# A nanobody against coenzyme PQQ synthesis protein D

The target is bacterial coenzyme PQQ synthesis protein D (PqqD).

Target sequence: MKNKTKTRKLSANYMDIVFIKNADIQWRVKENGIVEVDMVNKGFFNSIAQKFFHRPRVSHIALDKYGTTLWLALDGTATVNDVLEKMKEAFPEEQDKMLNRVVQFLTTLESWKFISR

Starting nanobody, numbered sequentially: QVQLQESGGGVVGPGGSLRLACAFSGRTDGIRLTAWFRQTPGEERDFVAAITRESIMRSYGDFVEGRFTITRDNAKNTVNLQMNFLKPEDTADYYCAAEDRRPGRPPYVYWGQGTQVTVSS

Predicted starting complex, target first:
Amino acid sequence: MKNKTKTRKLSANYMDIVFIKNADIQWRVKENGIVEVDMVNKGFFNSIAQKFFHRPRVSHIALDKYGTTLWLALDGTATVNDVLEKMKEAFPEEQDKMLNRVVQFLTTLESWKFISR
Amino acid sequence: QVQLQESGGGVVGPGGSLRLACAFSGRTDGIRLTAWFRQTPGEERDFVAAITRESIMRSYGDFVEGRFTITRDNAKNTVNLQMNFLKPEDTADYYCAAEDRRPGRPPYVYWGQGTQVTVSS
Repeated sequence: MKNKTKTRKLSANYMDIVFIKNADIQWRVKENGIVEVDMVNKGFFNSIAQKFFHRPRVSHIALDKYGTTLWLALDGTATVNDVLEKMKEAFPEEQDKMLNRVVQFLTTLESWKFISR
Repeated sequence: QVQLQESGGGVVGPGGSLRLACAFSGRTDGIRLTAWFRQTPGEERDFVAAITRESIMRSYGDFVEGRFTITRDNAKNTVNLQMNFLKPEDTADYYCAAEDRRPGRPPYVYWGQGTQVTVSS
């Protein structure tokens, strides 16, 4: 079986990626303005759940204020750079940490298949 | 290798509070998700709460109903579970778990030894 080499470039190519919310993911904006995302089938601890539970459960995942803003910025056309700029506009006193925060959040969301590239 | 050590369990009356702590040691750089589970004899482990390393995402089991709060202290390498308004039904062994997720490998879960919480009637 061939290993397909990914064409991922480090910083420059990453900033041009457009991440798409997976259509199967249910989510909502709660009354307090926070986004809650449903993780179906395996819950939050997928490897644990398979070993110890009889069946998958739905986990309700609350995003913090940064994650909420970032999630809502993913409109199907925004690049990572577009998202970063929206985050800087929304949180102007925290700009020095915003790139790292955006990258960490997107990496986490992708790893759990909430979004895809 | 990652080692987890729970503390803070004990005996309290109904309506009481306890604070559980889970201290990580070892190679913790791959630990992106930590959680608390609980277990009563003869039952499966039940999910209590989970938090990501950067505290970006939190989740709670349905039975928690706003009574417990999970937090993470990255400086101390600890995850804490503040438990308020405790009920006899909360009596259980509480286990800390940490998921090690690295590229190119299946996820692996480390478990602590557990700490007993008893809510006396």

Every structure and every conclusion about binding here comes from computational prediction, not measurement.

## The CDR2 strand and the approach to target S47

The first mutant combines S to G at position 55 with R to N at position 58, and it ranks worse than the starting template. In CDR2, binder S55 only grazes target D64, while binder R58 makes a backbone hydrogen bond with target A62. The mutant has no reliable pose, and neither replacement can be singled out.

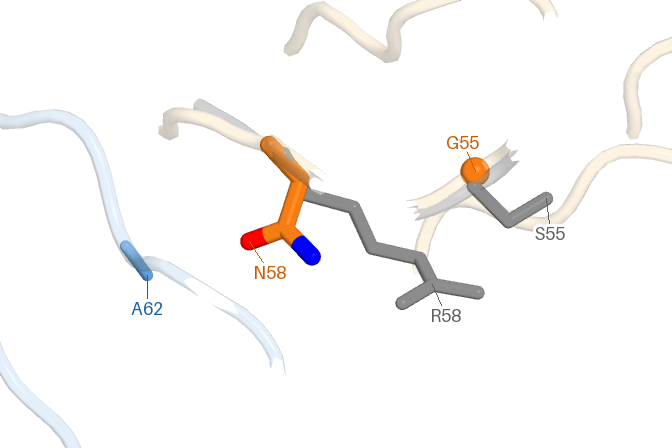
S to G at 55 and R to N at 58 near target A62, with old side chains gray, new ones orange and target residues blue. Each close-up shows one of several predicted models, with close polar atoms joined by dashes; the text follows the consensus of the predictions, so the two can differ.

For E to I at position 99, in CDR3, the predicted effect is negative. The glutamate hydrogen-bonds to target S47, which an isoleucine side chain cannot do. Losing that polar anchor may be why the model finds no convincing pose.

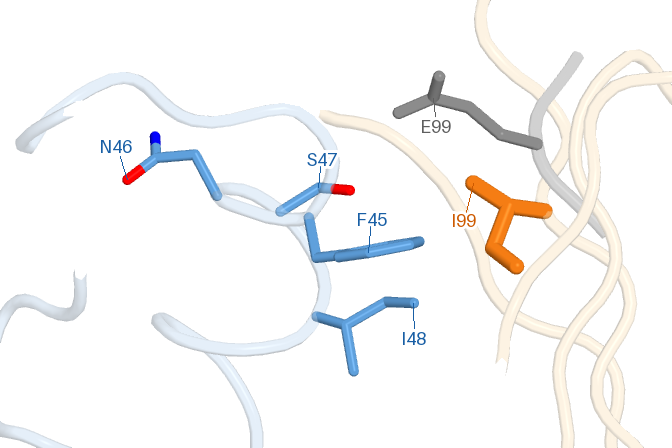
E to I at 99, beside target F45, N46, S47 and I48.

Pairing L to K at position 33 with E to I at position 99 gives a mutant predicted to bind far worse than the template. Binder L33, in CDR1, lies against target F44 and F45. The pose is again uncertain, but the drop exceeds that for isoleucine alone, suggesting that a charged lysine suits these rings poorly.

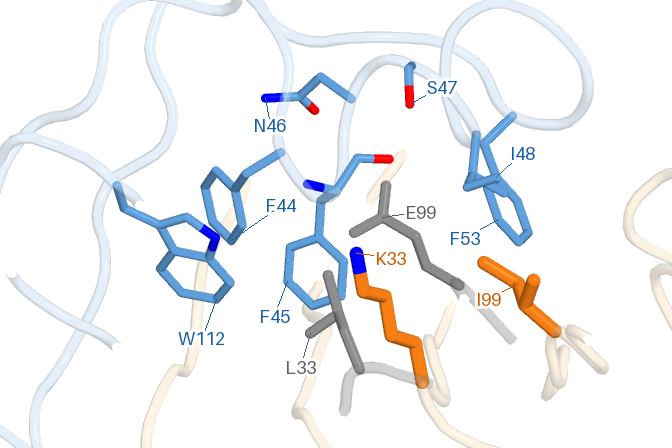
L to K at 33 and E to I at 99, with target F44, F45, S47 and W112.

With S to P at position 55 and I to F at position 56, the mutant ranks better and becomes the template. Binder P55 rests on target F105, which the serine did not reach. Binder F56 keeps the isoleucine's backbone hydrogen bond with target D64 and adds another from its backbone to the same residue, while binder M57 trades target F44 for F105. Proline may stiffen the turn in a useful shape, although the credit belongs to the pair.

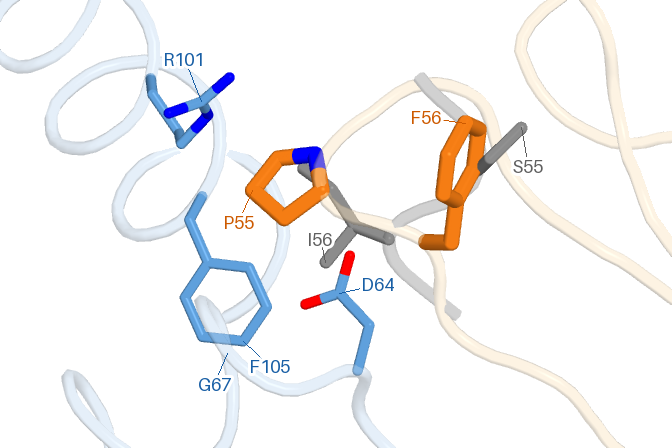
S to P at 55 and I to F at 56, near target D64, G67 and F105.

The next mutant, S to G at position 59 with A to I at position 97, is expected to be a weaker binder. Binder S59 hydrogen-bonds to the backbone of target H60, and binder A97 just brushes target I48. Glycine removes the hydroxyl and isoleucine adds branched bulk. Either could matter, and no dependable pose emerges to tell them apart.

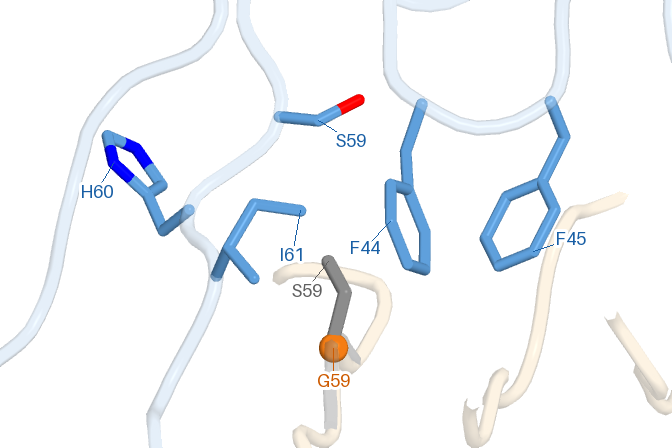
S to G at 59, laid onto the template's pose, beside target F44, S59, H60 and I61.

L to D at position 33 together with F to R at position 56 is far inferior by the score. The aspartate puts a charge where leucine covered target F44 and F45, a plausible penalty. The arginine could in principle keep the backbone bonds from binder F56 to target D64, but the mutant cannot be placed with confidence.

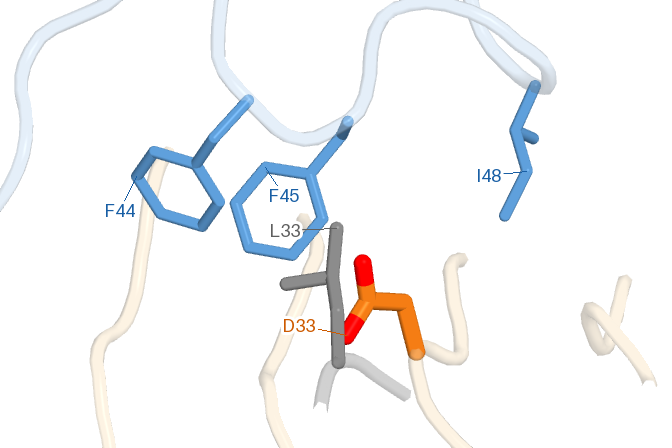
L to D at 33, facing target F44, F45 and I48.

P to T at position 107, in CDR3, leaves the ranking essentially unchanged. The proline hardly reaches target S47, whereas the threonine sits against it, as binder V109 now does too. This extra contact brings no clear predicted benefit, and the template keeps its proline.

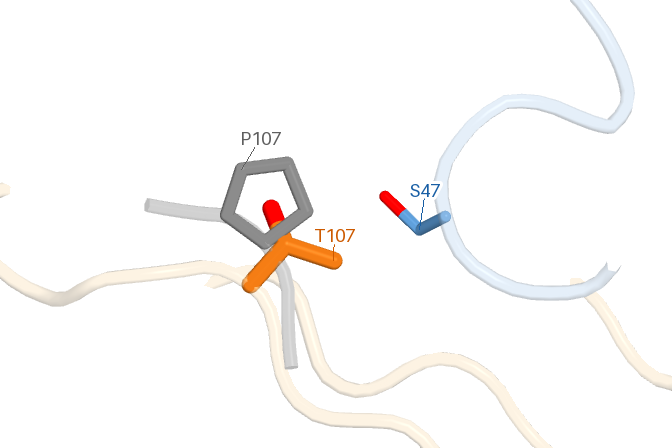
P to T at 107, next to target S47.

## CDR1, CDR2 and the helix bearing target T108

R to M at position 32 with T to N at position 52 is predicted to bind far better, and both replacements enter the template. Neither arginine nor methionine at 32 holds a steady target contact at this stage. Binder T52 lay against target F44 and W112, while the asparagine only skims target F44 and T108.

These local contacts do not explain the gain, but the whole pose shifts. Binder L33 reaches target W112, and binder E54 settles on target F105 and hydrogen-bonds to target T108. In exchange, binder P55 and M57 leave target F105, and binder F56 loses its extra bond to target D64. The pair probably works by letting the nanobody seat differently.

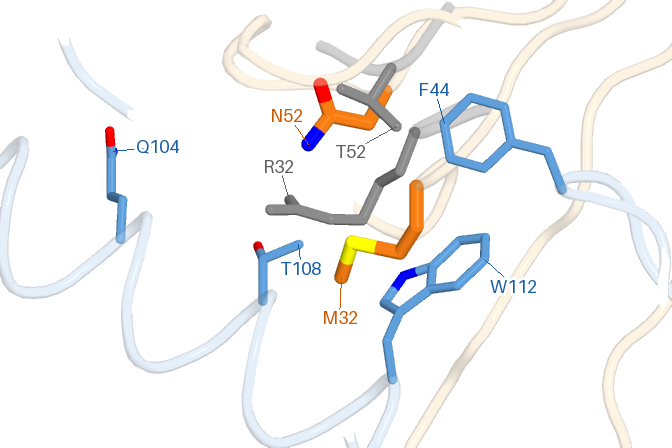
R to M at 32 and T to N at 52, with target F44, Q104, T108 and W112.

The predicted effect of R to Y at position 58 is strongly negative. Tyrosine keeps the backbone bond with target A62 and also leans on that residue. In the framework, binder F37 picks up target F52, and binder E44 bonds to target H54. However, binder L33 loses target W112, and binder E54 loses both target F105 and T108. The tyrosine seems to cost the very contacts that arrived with the shifted pose.

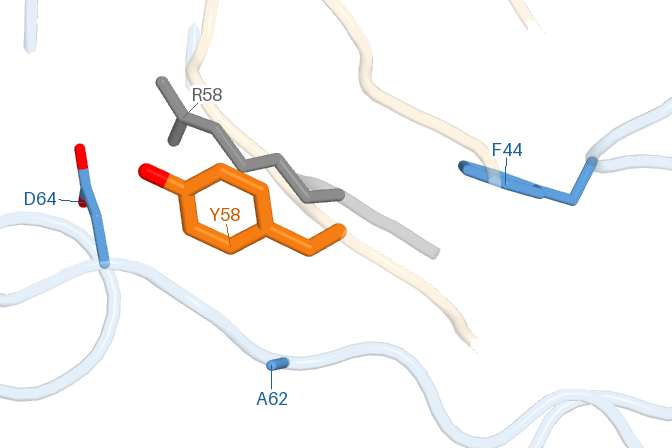
R to Y at 58, near target F44, A62 and D64.

A mutant with only E to L at position 54 ranks far worse. Leucine might still cover target F105, but it cannot replace the glutamate's hydrogen bond to target T108. No firm pose remains, which suggests that this position needs its polar end.

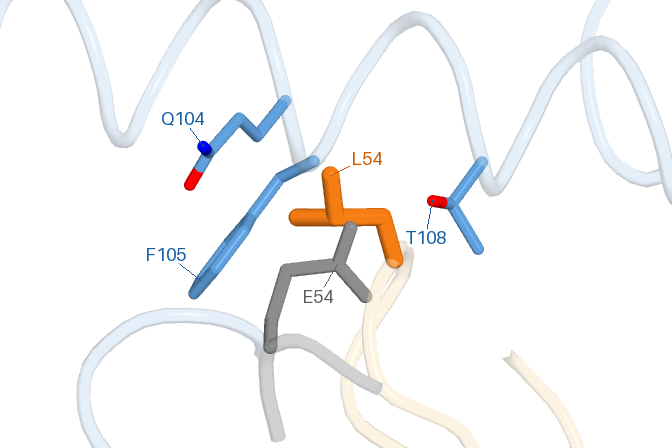
E to L at 54, laid onto the template's pose, with target Q104, F105 and T108.

## The surface facing target F44 and F45

L to I at position 33 plus I to A at position 51 is expected to make a much weaker binder. Binder L33 now touches target F44, F45 and W112, while binder I51 has only a glancing contact with target F44. Isoleucine's earlier branch point may fit the rings badly, or alanine may leave CDR2 undersupported. With the pose unresolved, both remain possible.

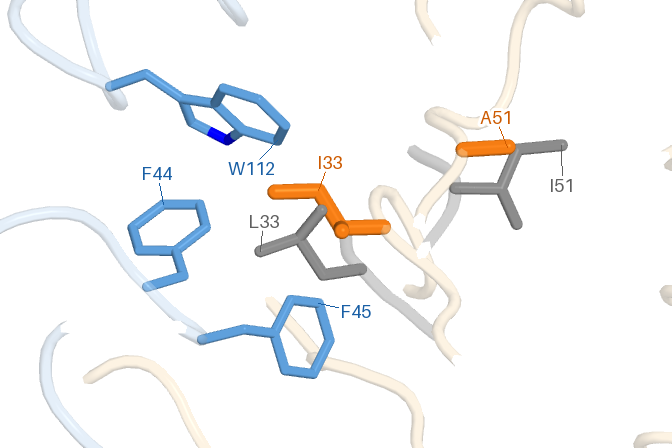
L to I at 33 and I to A at 51, by target F44, F45 and W112.

Combining A to E at position 35 with S to P at position 59 is much inferior by the score. Binder A35 sits against target F45, and binder S59 touches target F44 while bonding to the backbone of target H60. The mutant has no trustworthy pose, perhaps because glutamate brings charge to a hydrophobic spot, or because proline removes the hydroxyl and distorts the strand.

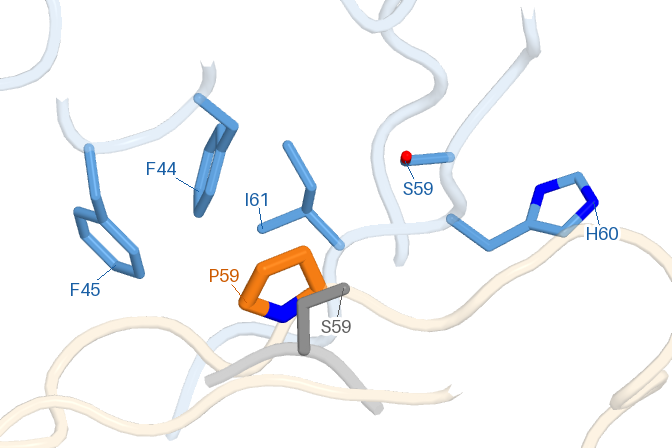
S to P at 59, beside target F44, S59, H60 and I61.

For A to I at position 50 with E to V at position 54, the ranking is far worse. Binder A50 lies against target F44, where isoleucine may be too large. Valine, like leucine before it, cannot bond to target T108, which alone might account for the loss. The placement is uncertain.

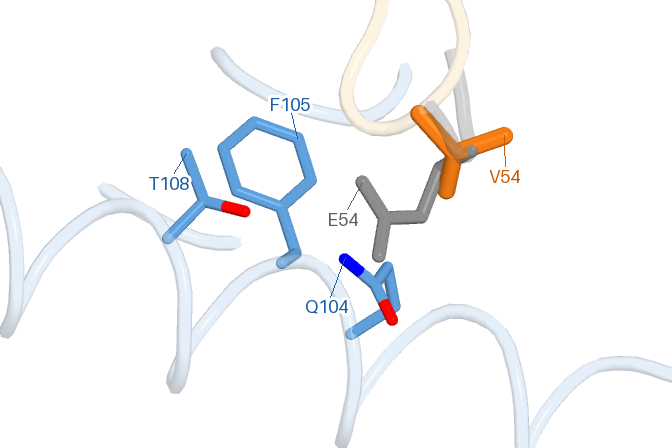
E to V at 54, with target Q104, F105 and T108.

The mutant carrying A to V at position 35 and A to E at position 50 is predicted to bind far worse. These binder alanines meet target F45 and F44, respectively. Enlarging both, and charging one, plausibly crowds the rings, though there is no reliable pose to confirm it.

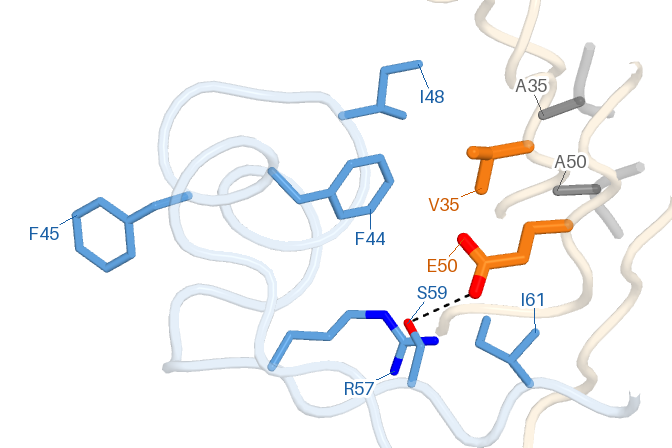
A to V at 35 and A to E at 50, near target F44, F45 and I61.

## The CDR2 edge and the base of CDR3

R to H at position 58 has a large negative predicted effect. The arginine's steady contact is its backbone bond with target A62, so the contacts do not explain why histidine leaves the pose undefined. Since tyrosine also fares badly, as does the mutant containing asparagine, arginine's length or positive charge probably matters.

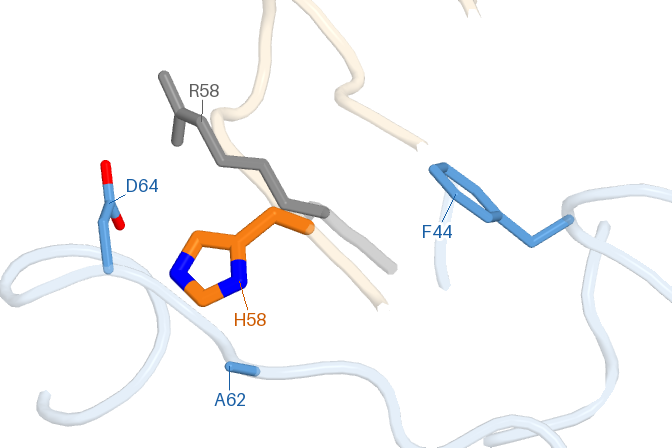
R to H at 58, near target F44, A62 and D64.

With N to V at position 52 and E to Y at position 54, the mutant ranks far below the template. Valine replaces a light polar contact near target F44 and T108. Tyrosine has a hydroxyl, but its rigid ring is unlikely to reproduce the glutamate's fit on target F105 and T108. No clear pose results, and the two effects cannot be separated.

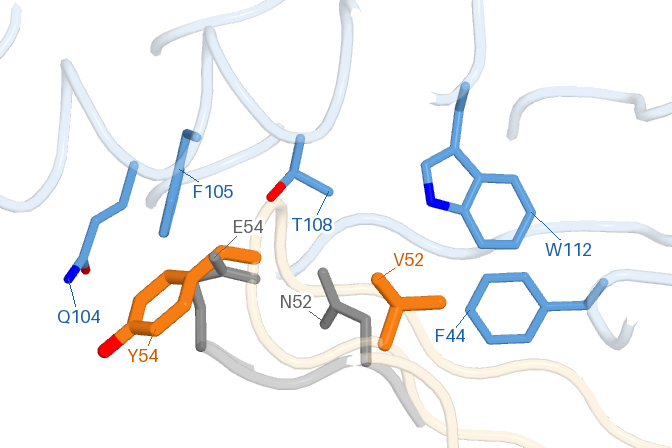
N to V at 52 and E to Y at 54, laid onto the template's pose, with target F44, F105 and T108.

A to L at position 97 is superior by the score and is kept. The alanine grazed target F45, and the leucine merely grazes target A49. The larger changes are nearby: binder F47, in the framework, gains target F45, F53 and R57, while binder A35 leaves target F45 and binder A50 leaves target F44. Leucine seems to act indirectly, by adjusting how this face sits. The earlier mutant with isoleucine here ranked worse, but it had a different template and also lacked binder S59, so bulk alone is not shown to be enough.

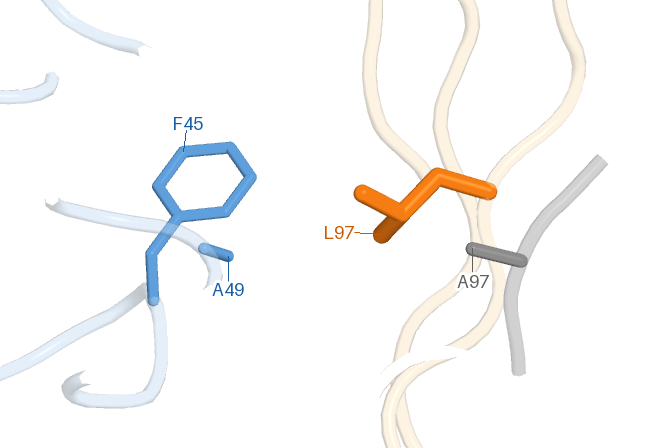
A to L at 97, beside target F45 and A49.

## The whole interface

This mutant is the best overall, with a confidently modelled interface, and it ranks far better than the start. It carries R to M at position 32, T to N at 52, S to P at 55, I to F at 56 and A to L at 97.

Final sequence: QVQLQESGGGVVGPGGSLRLACAFSGRTDGIMLTAWFRQTPGEERDFVAAINREPFMRSYGDFVEGRFTITRDNAKNTVNLQMNFLKPEDTADYYCLAEDRRPGRPPYVYWGQGTQVTVSS

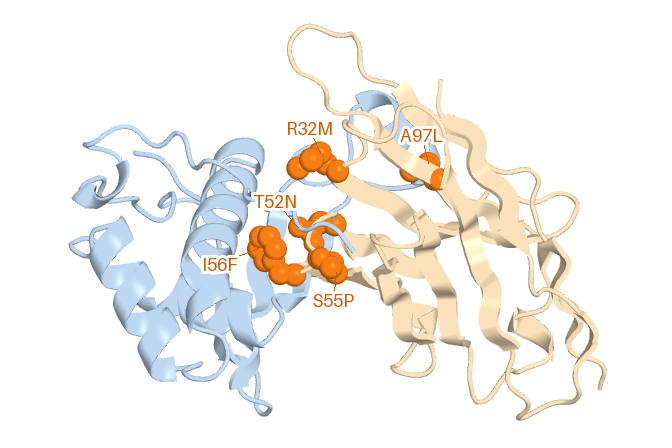
The final complex, with the target pale blue, the binder pale orange and side chains that differ from the start as orange spheres.

The predictions favor hydrophobic cover for the target's exposed rings. Binder L33 lies on target F44 and F45, binder F47 on target F45 and F53, and binder M32 now reaches target W112. Binder F56 meets target F105, T108 and L109, while binder M57 nestles among target F44, I61, L63, W112 and F114. Several of these contacts are untested individually.

Around that core, the predictions favor backbone pairing of binder F56 and R58 with target D64 and A62, plus well-placed polar side chains. Binder E54 bonds to target T108, binder S59 to the backbone of target H60, and binder E99, in the final pose, to the backbone of target N46.

They disfavor nonpolar replacements at binder positions 54 and 99, rings in place of arginine at 58, and charge at 33. Paired replacements also suggest, less firmly, keeping leucine at 33, serine at 59 and small side chains at 35 and 50. Positions with little direct contact, such as 52 and 97, deserve attention too, since the modelled gains there accompany changes in how the rest of the nanobody meets the target.